User: The target is a bacterial lipoyl-binding domain-containing protein: MSAATISVRAPDGAFDDTDEGTEGLVDEWLVGEGDEVAADQEIASVMVVKTSFEIVAPVAGTVDRILVAKGATFGPEDDLVHIAPAA

The starting binder is a nanobody: DVQLQESGGGLVQAGGSLRLSCAASGSNVDDLIMGWWRQAPGKEREFVARILSSVNTLLADSVKGRFTISIDSAENTLALQMNRLKPEDTAVYYCFAFLDVPYWGQGTQVTVSS

The predicted pose of the binder on its target:
């Protein structure tokens, strides 16, 4: 495990009005592990019940690890990516 | 519940083509994200392609330009047209359907010989 990383999850509200057990699906990663990212940079798109959501980096930093690959599904509590913040 | 049955797998020479089909029941394919994953021996299952409605498609980089995903609403089926096949495309191909939870078929073997 790398030093201090930030967990990025689906946006607040993405699973509102969905049944228990509903999962999302990662559509695209716009960045890869090791890439530098800026705060608020769009880094992925996901879908929940046919609604698309943009995933943005909450801080500037480096993509540490992608935990849910393109095309894979995830639950509302799953980390999608870990970002190592810029020092 | 959604039930999925793949067909069309087989042995093909490198450079050849193959068309996989997936029959769905229990739901309308137009209401689902439909797709294909594959698993080669000794590897984890990997994403190949998905389609939402007849126009919103996404393919893995390794198959872009070679594979085409489509749905046939009248037959309630999903298809994967695979052209210019390579030995590295050898895998069990799984149909999946997704709206709120994923459903998987049993898989169909594709073997590409050099």
């Amino acid at each position: 495990m790398s030093a201090a990383t930030i967990s990025v999850r689906a946006p607040d509200g993405a699973f509102d009005d969905t049944d228990e057990g509903t999962e999302g699906l990662v559509d695209e990663w716009l960045v890869g592990e090791g890439d530098e990212v800026a705060a608020d940079q769009e880094i992925a798109s996901v879908m929940v019940v046919k609604t698309s959501f943009e995933i943005v980096a909450p801080v500037a930093g480096t993509v540490d690890r992608i935990l849910v690959a393109k095309g894979a599904t995830f639950g509302p509590e799953d980390d999608l990516v870990h970002i190592a913040p810029a020092a | 519940d959604v039930q999925l049955q793949e067909s069309g797998g087989g042995l093909v020479q490198a450079g050849g083509s193959l068309r996989l089909s997936c029959a769905a029941s229990g739901s309308n394919v137009d209401d689902l994200i439909m797709g294909w994953w594959r698993q080669a021996p000794g590897k984890e299952r990997e994403f190949v392609a998905r389609i939402l409605s007849s126009v919103n498609t996404l393919l893995a980089d390794s198959v872009k330009g070679r594979f085409t995903i489509s749905i046939d609403s009248a037959e309630n089926t999903l298809a994967l047209q695979m052209n210019r096949l390579k030995p590295e495309d050898t895998a069990v191909y799984y149909c999946f359907a997704f709206l709120d939870v994923p459903y998987w078929g049993q898989g169909t073997q594709v073997t590409v010989s050099s």

Where do they meet?

Expert: The site spans the target's strands and loops at Gly21 to Leu25, Asp27, Glu28, Met47 to Lys50, and Lys70 to Thr73. Nanobody numbering is sequential along the chain. All structures and binding outcomes here are computed, not measured. Each trial is compared with the parent sequence, meaning the best design so far.

User: The backbone of binder Asp31, in CDR1, hydrogen-bonds to target Lys50. What does Asp31 to Glu do?

Expert: The score is essentially unchanged, and the parent sequence stays. Glu31 keeps that bond, which presumably does not depend on side-chain length.

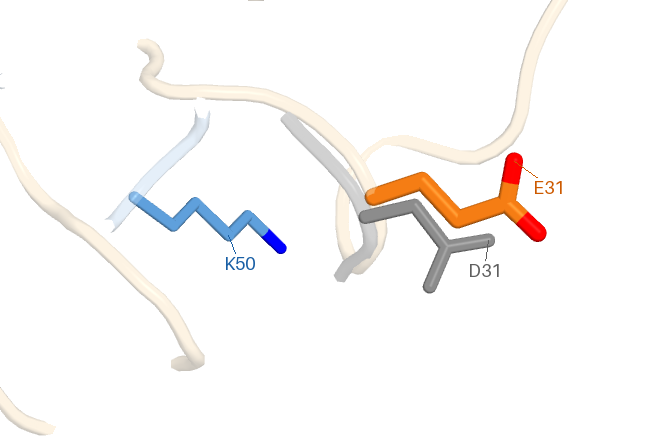
Asp31 to Glu beside Lys50, with the old side chain gray, the new one orange and target residues blue. These views use one predicted model apiece and draw its polar contacts as dashes; the text follows the consensus of the predictions, so the two can differ.

User: Binder Val101, in CDR3, grazes target Gly21. What about Val101 to Pro?

Expert: It is inferior by the score and is dropped. No reliable binding pose emerges, so contacts cannot explain why.

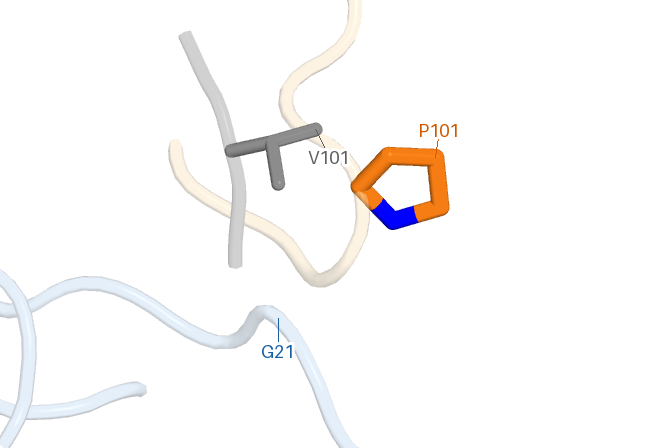
Val101 to Pro near target Gly21.

User: In CDR3, Phe98 rests against target Glu23, Gly24, Leu25 and Thr73, and Leu99 against Val49 and Lys50. How do Phe98 to Tyr and Leu99 to Tyr fare together?

Expert: The calculation favors the pair, and both enter the parent sequence. Tyr98 keeps its packing, adds Val49, and hydrogen-bonds to the backbones of target Glu23 and Val49. Tyr99 keeps leucine's partners. Elsewhere, binder Ile33 gains target Leu25, while binder Asp30 and Leu52 lose Lys50 and Leu58 loses Asp27. The new hydrogen bonds may help, but neither substitution is tested alone.

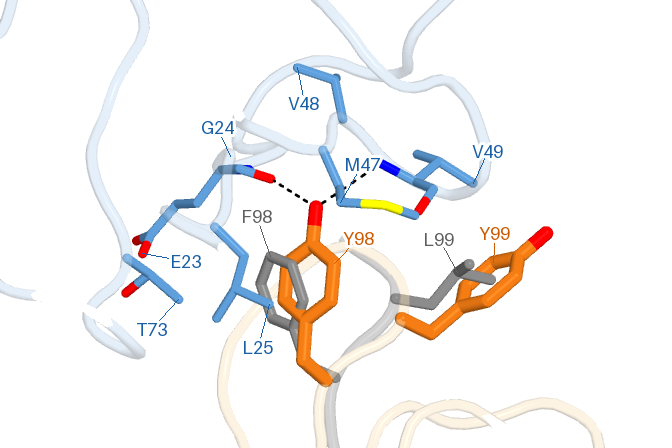
Phe98 to Tyr and Leu99 to Tyr among target Glu23 to Leu25, Met47 to Val49, and Thr73.

User: Binder Val101 now brushes target Gly21, Thr22 and Glu23. And Val101 to Asp?

Expert: This is strongly disfavored and discarded, with no dependable pose. Repulsion from target Glu23 is conceivable, though it would not account for proline's result.

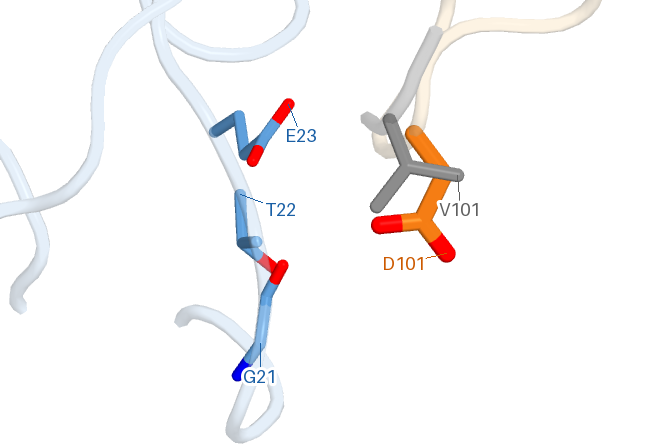
Val101 to Asp near target Gly21, Thr22 and Glu23.

User: Binder Tyr99 lies against target Val49 and Lys50. What happens with Tyr99 to Glu?

Expert: The calculation finds little difference, so Tyr99 stays. Glu99 only skims Val49, suggesting that the ring's packing is dispensable.

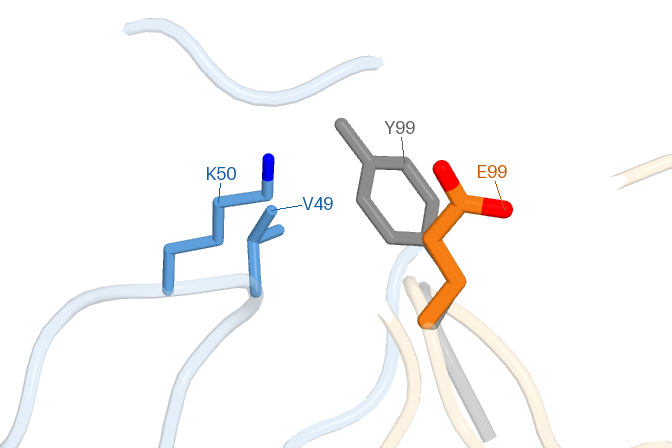
Tyr99 to Glu beside target Val49 and Lys50.

User: Binder Leu59, in CDR2, hardly reaches target Lys70. How about Leu59 to Arg?

Expert: It is level by the score, and Leu59 remains. Arginine's contact is just as faint, so this position is probably peripheral.

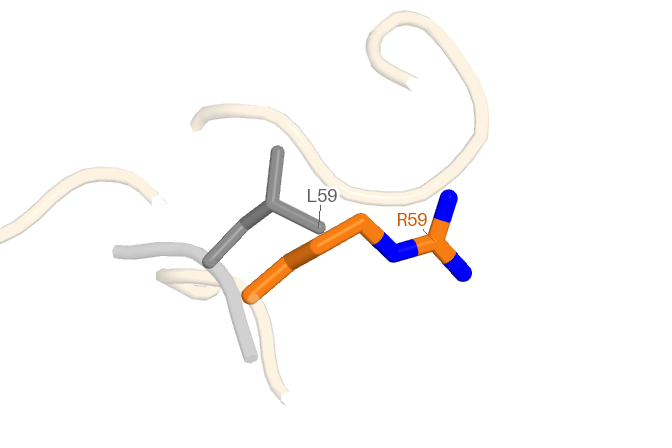
Leu59 to Arg, with no target residue close enough to draw.

User: Ile33, in CDR1, packs against target Leu25 and Met47, while Val55, in CDR2, has no stable contact. What of Ile33 to Val with Val55 to Ser?

Expert: The pair is about neutral and is not kept. Val33 reaches the same hydrophobic partners, apparently big enough for the job, and Ser55 also lacks a stable contact.

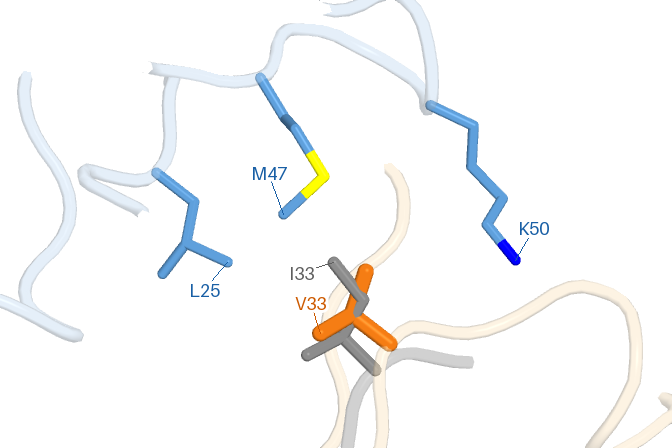
Ile33 to Val near target Leu25, Met47 and Lys50.

User: Binder Tyr98 bonds to the target's Glu23 and Val49 backbones and also packs against Gly24, Leu25 and Thr73. What does Tyr98 to His give?

Expert: A design far inferior by the score, so Tyr98 stays. No trustworthy pose is predicted. The shorter, more polar ring may be unable to span both backbone sites.

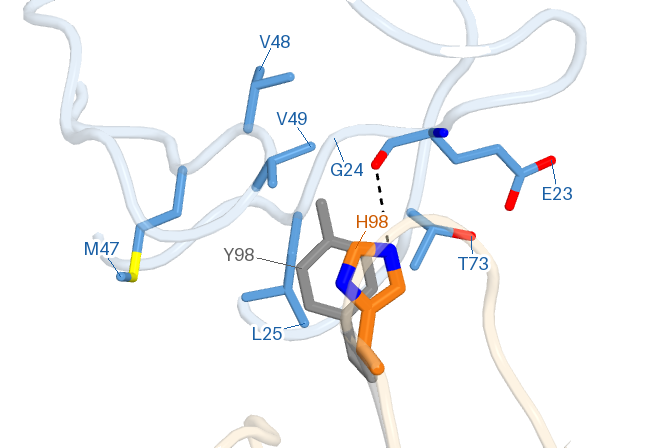
Tyr98 to His among target Glu23 to Leu25, Met47 to Val49, and Thr73.

User: Binder Leu58, in CDR2, leans on target Lys70. What about Leu58 to Ser?

Expert: The calculation strongly favors it, and it joins the parent sequence. Ser58 hydrogen-bonds to target Glu28 and Lys70, although binder Ile33 loses Leu25. A small hydroxyl group likely suits these charged neighbors better than a hydrocarbon does.

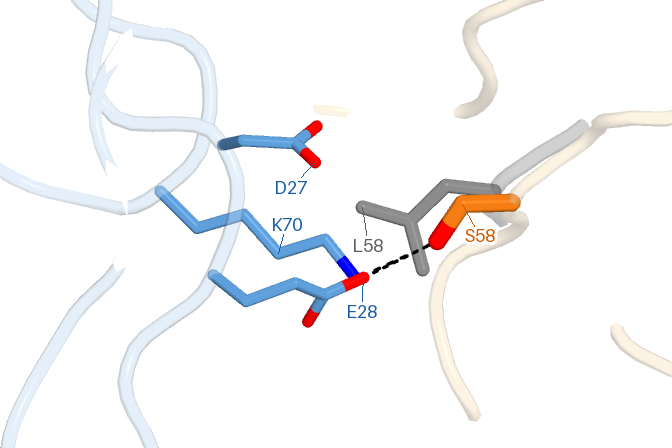
Leu58 to Ser beside target Asp27, Glu28 and Lys70.

User: Binder Tyr98 still bridges the target's Glu23 and Val49 backbones. How does Tyr98 to Trp compare?

Expert: It is far inferior by the score and is set aside. Trp98 keeps the Glu23 bond and spreads onto target Met47 and Val48, but loses the Val49 bond. Both it and binder Pro102 lose target Thr73. The extra surface seems a poor trade for tyrosine's fit.

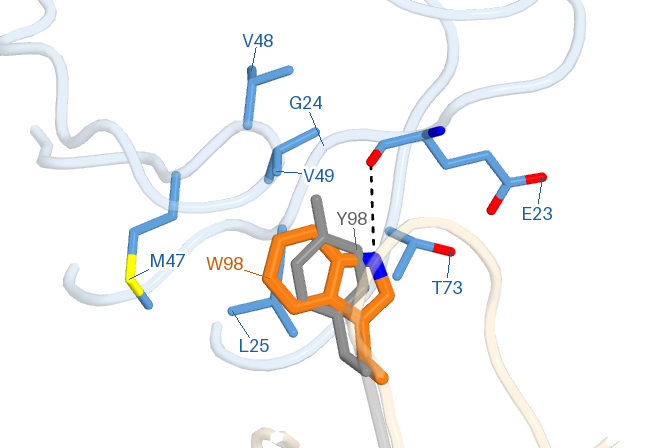
Tyr98 to Trp among target Glu23 to Leu25, Met47 to Val49, and Thr73.

User: Binder Leu52, in CDR2, only grazes target Asp27 and Met47. And Leu52 to Arg?

Expert: This design is superior by the score and becomes the parent sequence. Arg52 forms a salt bridge with Asp27, and binder Ile33 regains target Leu25. A long, positive side chain plausibly turns a marginal contact into a useful charge pair.

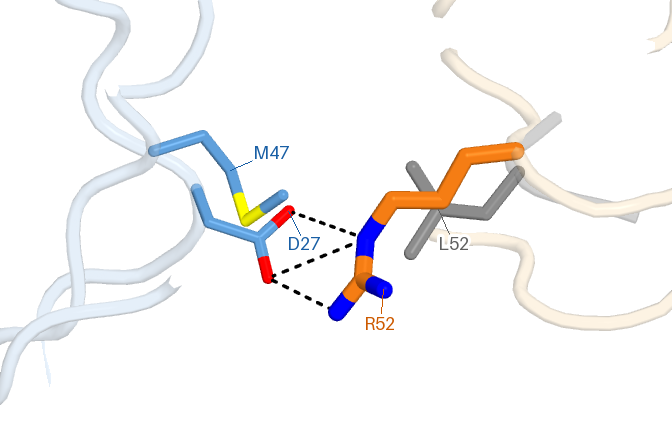
Leu52 to Arg beside target Asp27 and Met47.

User: With Arg52 present, binder Tyr98 retains both backbone bonds and packs against target Glu23 to Leu25 and Thr73. What does Tyr98 to Trp do here?

Expert: It is again strongly disfavored, and Tyr98 stays. Trp98 keeps Thr73 this time but still lacks the Val49 bond. It and binder Arg52 touch target Met47, which binder Ile33 loses, and Pro102 again loses Thr73. The bulkier ring may crowd its neighbors.

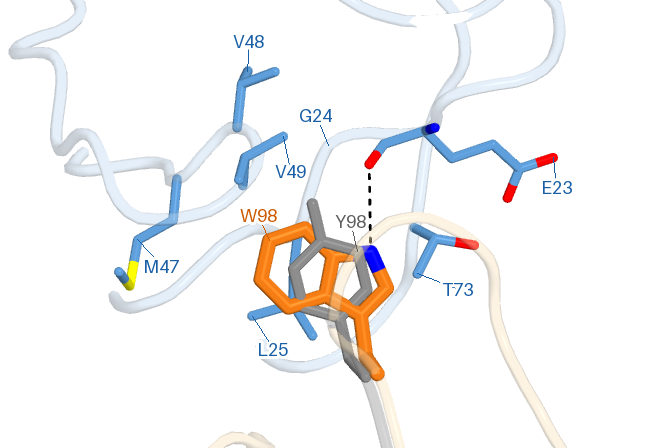
Tyr98 to Trp in the Arg52 design, near target Glu23 to Leu25, Met47 to Val49, and Thr73.

User: Binder Arg50, in CDR2, forms salt bridges with target Asp27 and Glu28. What about Arg50 to Tyr?

Expert: The calculation heavily disfavors it, so Arg50 remains. Tyr50 packs against Asp27 and hydrogen-bonds to its side chain and backbone, but neutral bonds apparently cannot replace the charge pairs. Binder Ser58 also loses its Glu28 bond, and Phe47 loses target Gly71.

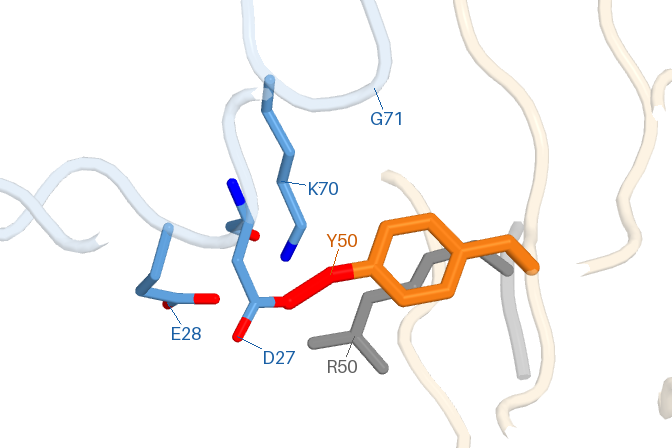
Arg50 to Tyr near target Asp27, Glu28, Lys70 and Gly71.

User: Binder Arg52 pairs with target Asp27. How does Arg52 to Asp fare?

Expert: It is inferior by the score and is not adopted. Asp52 makes no lasting contact, and binder Arg50 loses its Glu28 salt bridge while gaining a bond to Asp27's backbone. This acidic patch probably prefers a positive partner.

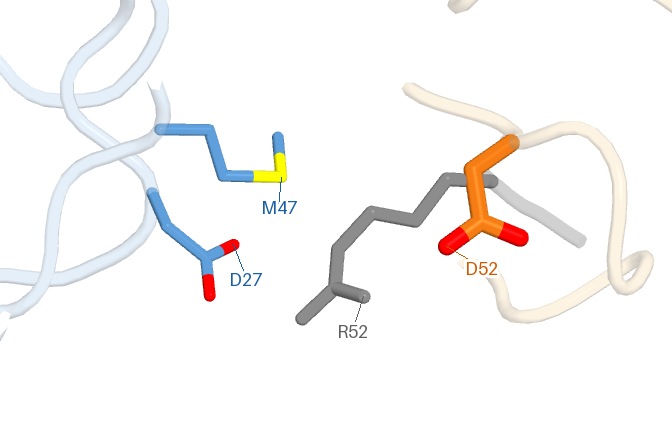
Arg52 to Asp near target Asp27 and Met47.

User: What about Arg50 to Ala, at the binder residue bridging target Asp27 and Glu28?

Expert: It is far inferior by the score, and the parent sequence stands. Ala50 has no steady partner. Binder Arg52 also loses Asp27, Ser58 loses Glu28, and Ile33 loses Met47, suggesting that Arg50 supports the surrounding contacts.

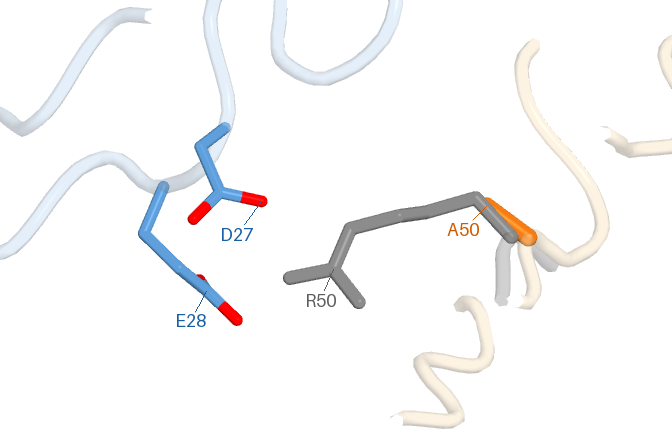
Arg50 to Ala near target Asp27 and Glu28.

User: Binder Ile33 contacts target Leu25 and Met47, and Ser58 bonds to Glu28 and Lys70. What comes of Ile33 to Met with Ser58 to Trp?

Expert: The pair is strongly disfavored and not carried forward. No credible pose results. Tryptophan would remove serine's hydroxyl and add bulk, but the blame cannot be assigned to either substitution.

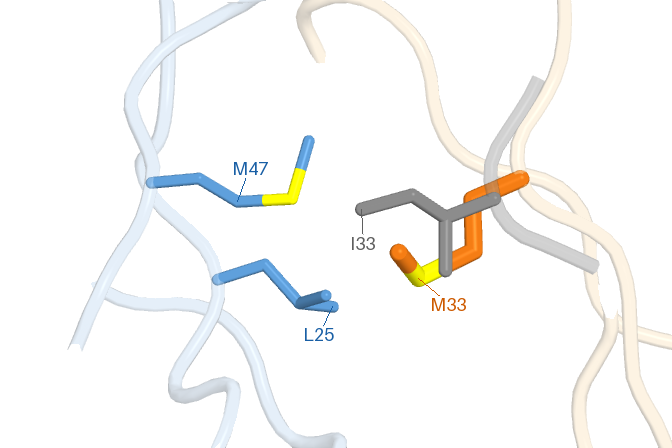
Ile33 to Met beside target Leu25 and Met47.

User: And Ser58 to Ala alone, where the binder's serine bonds to target Glu28 and Lys70?

Expert: The calculation disfavors it, so Ser58 stays. Ala58 scarcely touches either residue, implying that the hydroxyl matters beyond serine's small size.

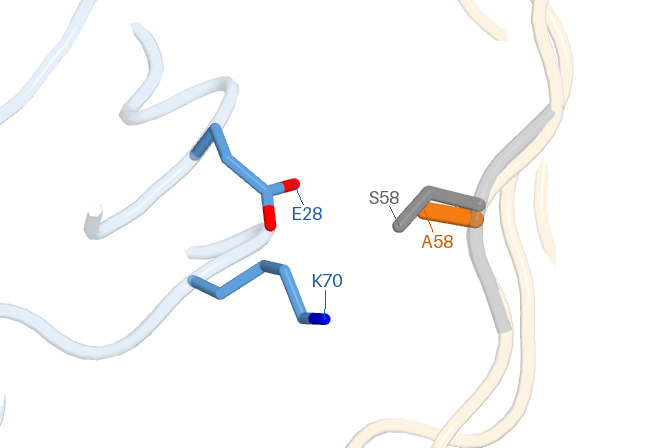
Ser58 to Ala beside target Glu28 and Lys70.

User: Which design is best overall?

Expert: The one carrying Leu52 to Arg, Leu58 to Ser, Phe98 to Tyr and Leu99 to Tyr. It is far superior to the start by the score, with a confidently predicted interface: DVQLQESGGGLVQAGGSLRLSCAASGSNVDDLIMGWWRQAPGKEREFVARIRSSVNTSLADSVKGRFTISIDSAENTLALQMNRLKPEDTAVYYCFAYYDVPYWGQGTQVTVSS

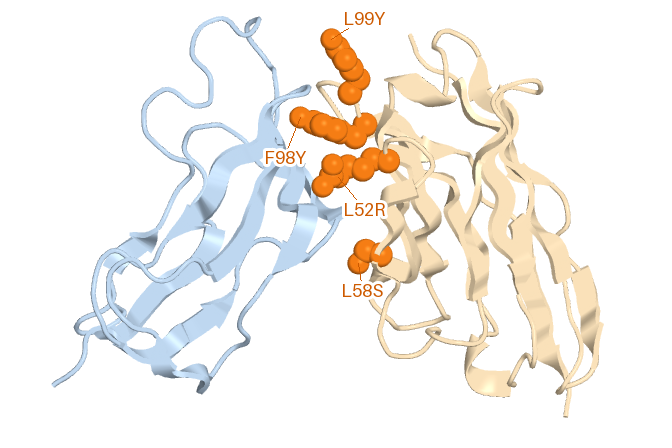
The final complex, target pale blue and binder pale orange, with side chains that differ from the start as orange spheres.

User: What does this target want from a binder?

Expert: The predictions favor arginines at binder positions 50 and 52 facing the target's acidic Asp27 and Glu28 patch, and a small hydroxyl at 58 bonding to Glu28 and Lys70. At 98 they favor tyrosine, which packs along target Glu23 to Leu25 and bridges the Glu23 and Val49 backbones.

Around these, binder Ile33 and Phe96 cover target Leu25, framework Trp37 and Phe47 cover Lys70 to Ala72, and Asp100 bonds backbone to backbone with Glu23. Of those, only 33 is varied, and valine appears acceptable there. Positions 31, 55, 59 and 99 tolerate the substitutions tried.

The predictions argue against losing the charge at 50, an acid at 52, leucine or alanine at 58, histidine or tryptophan at 98, and proline or aspartate at 101.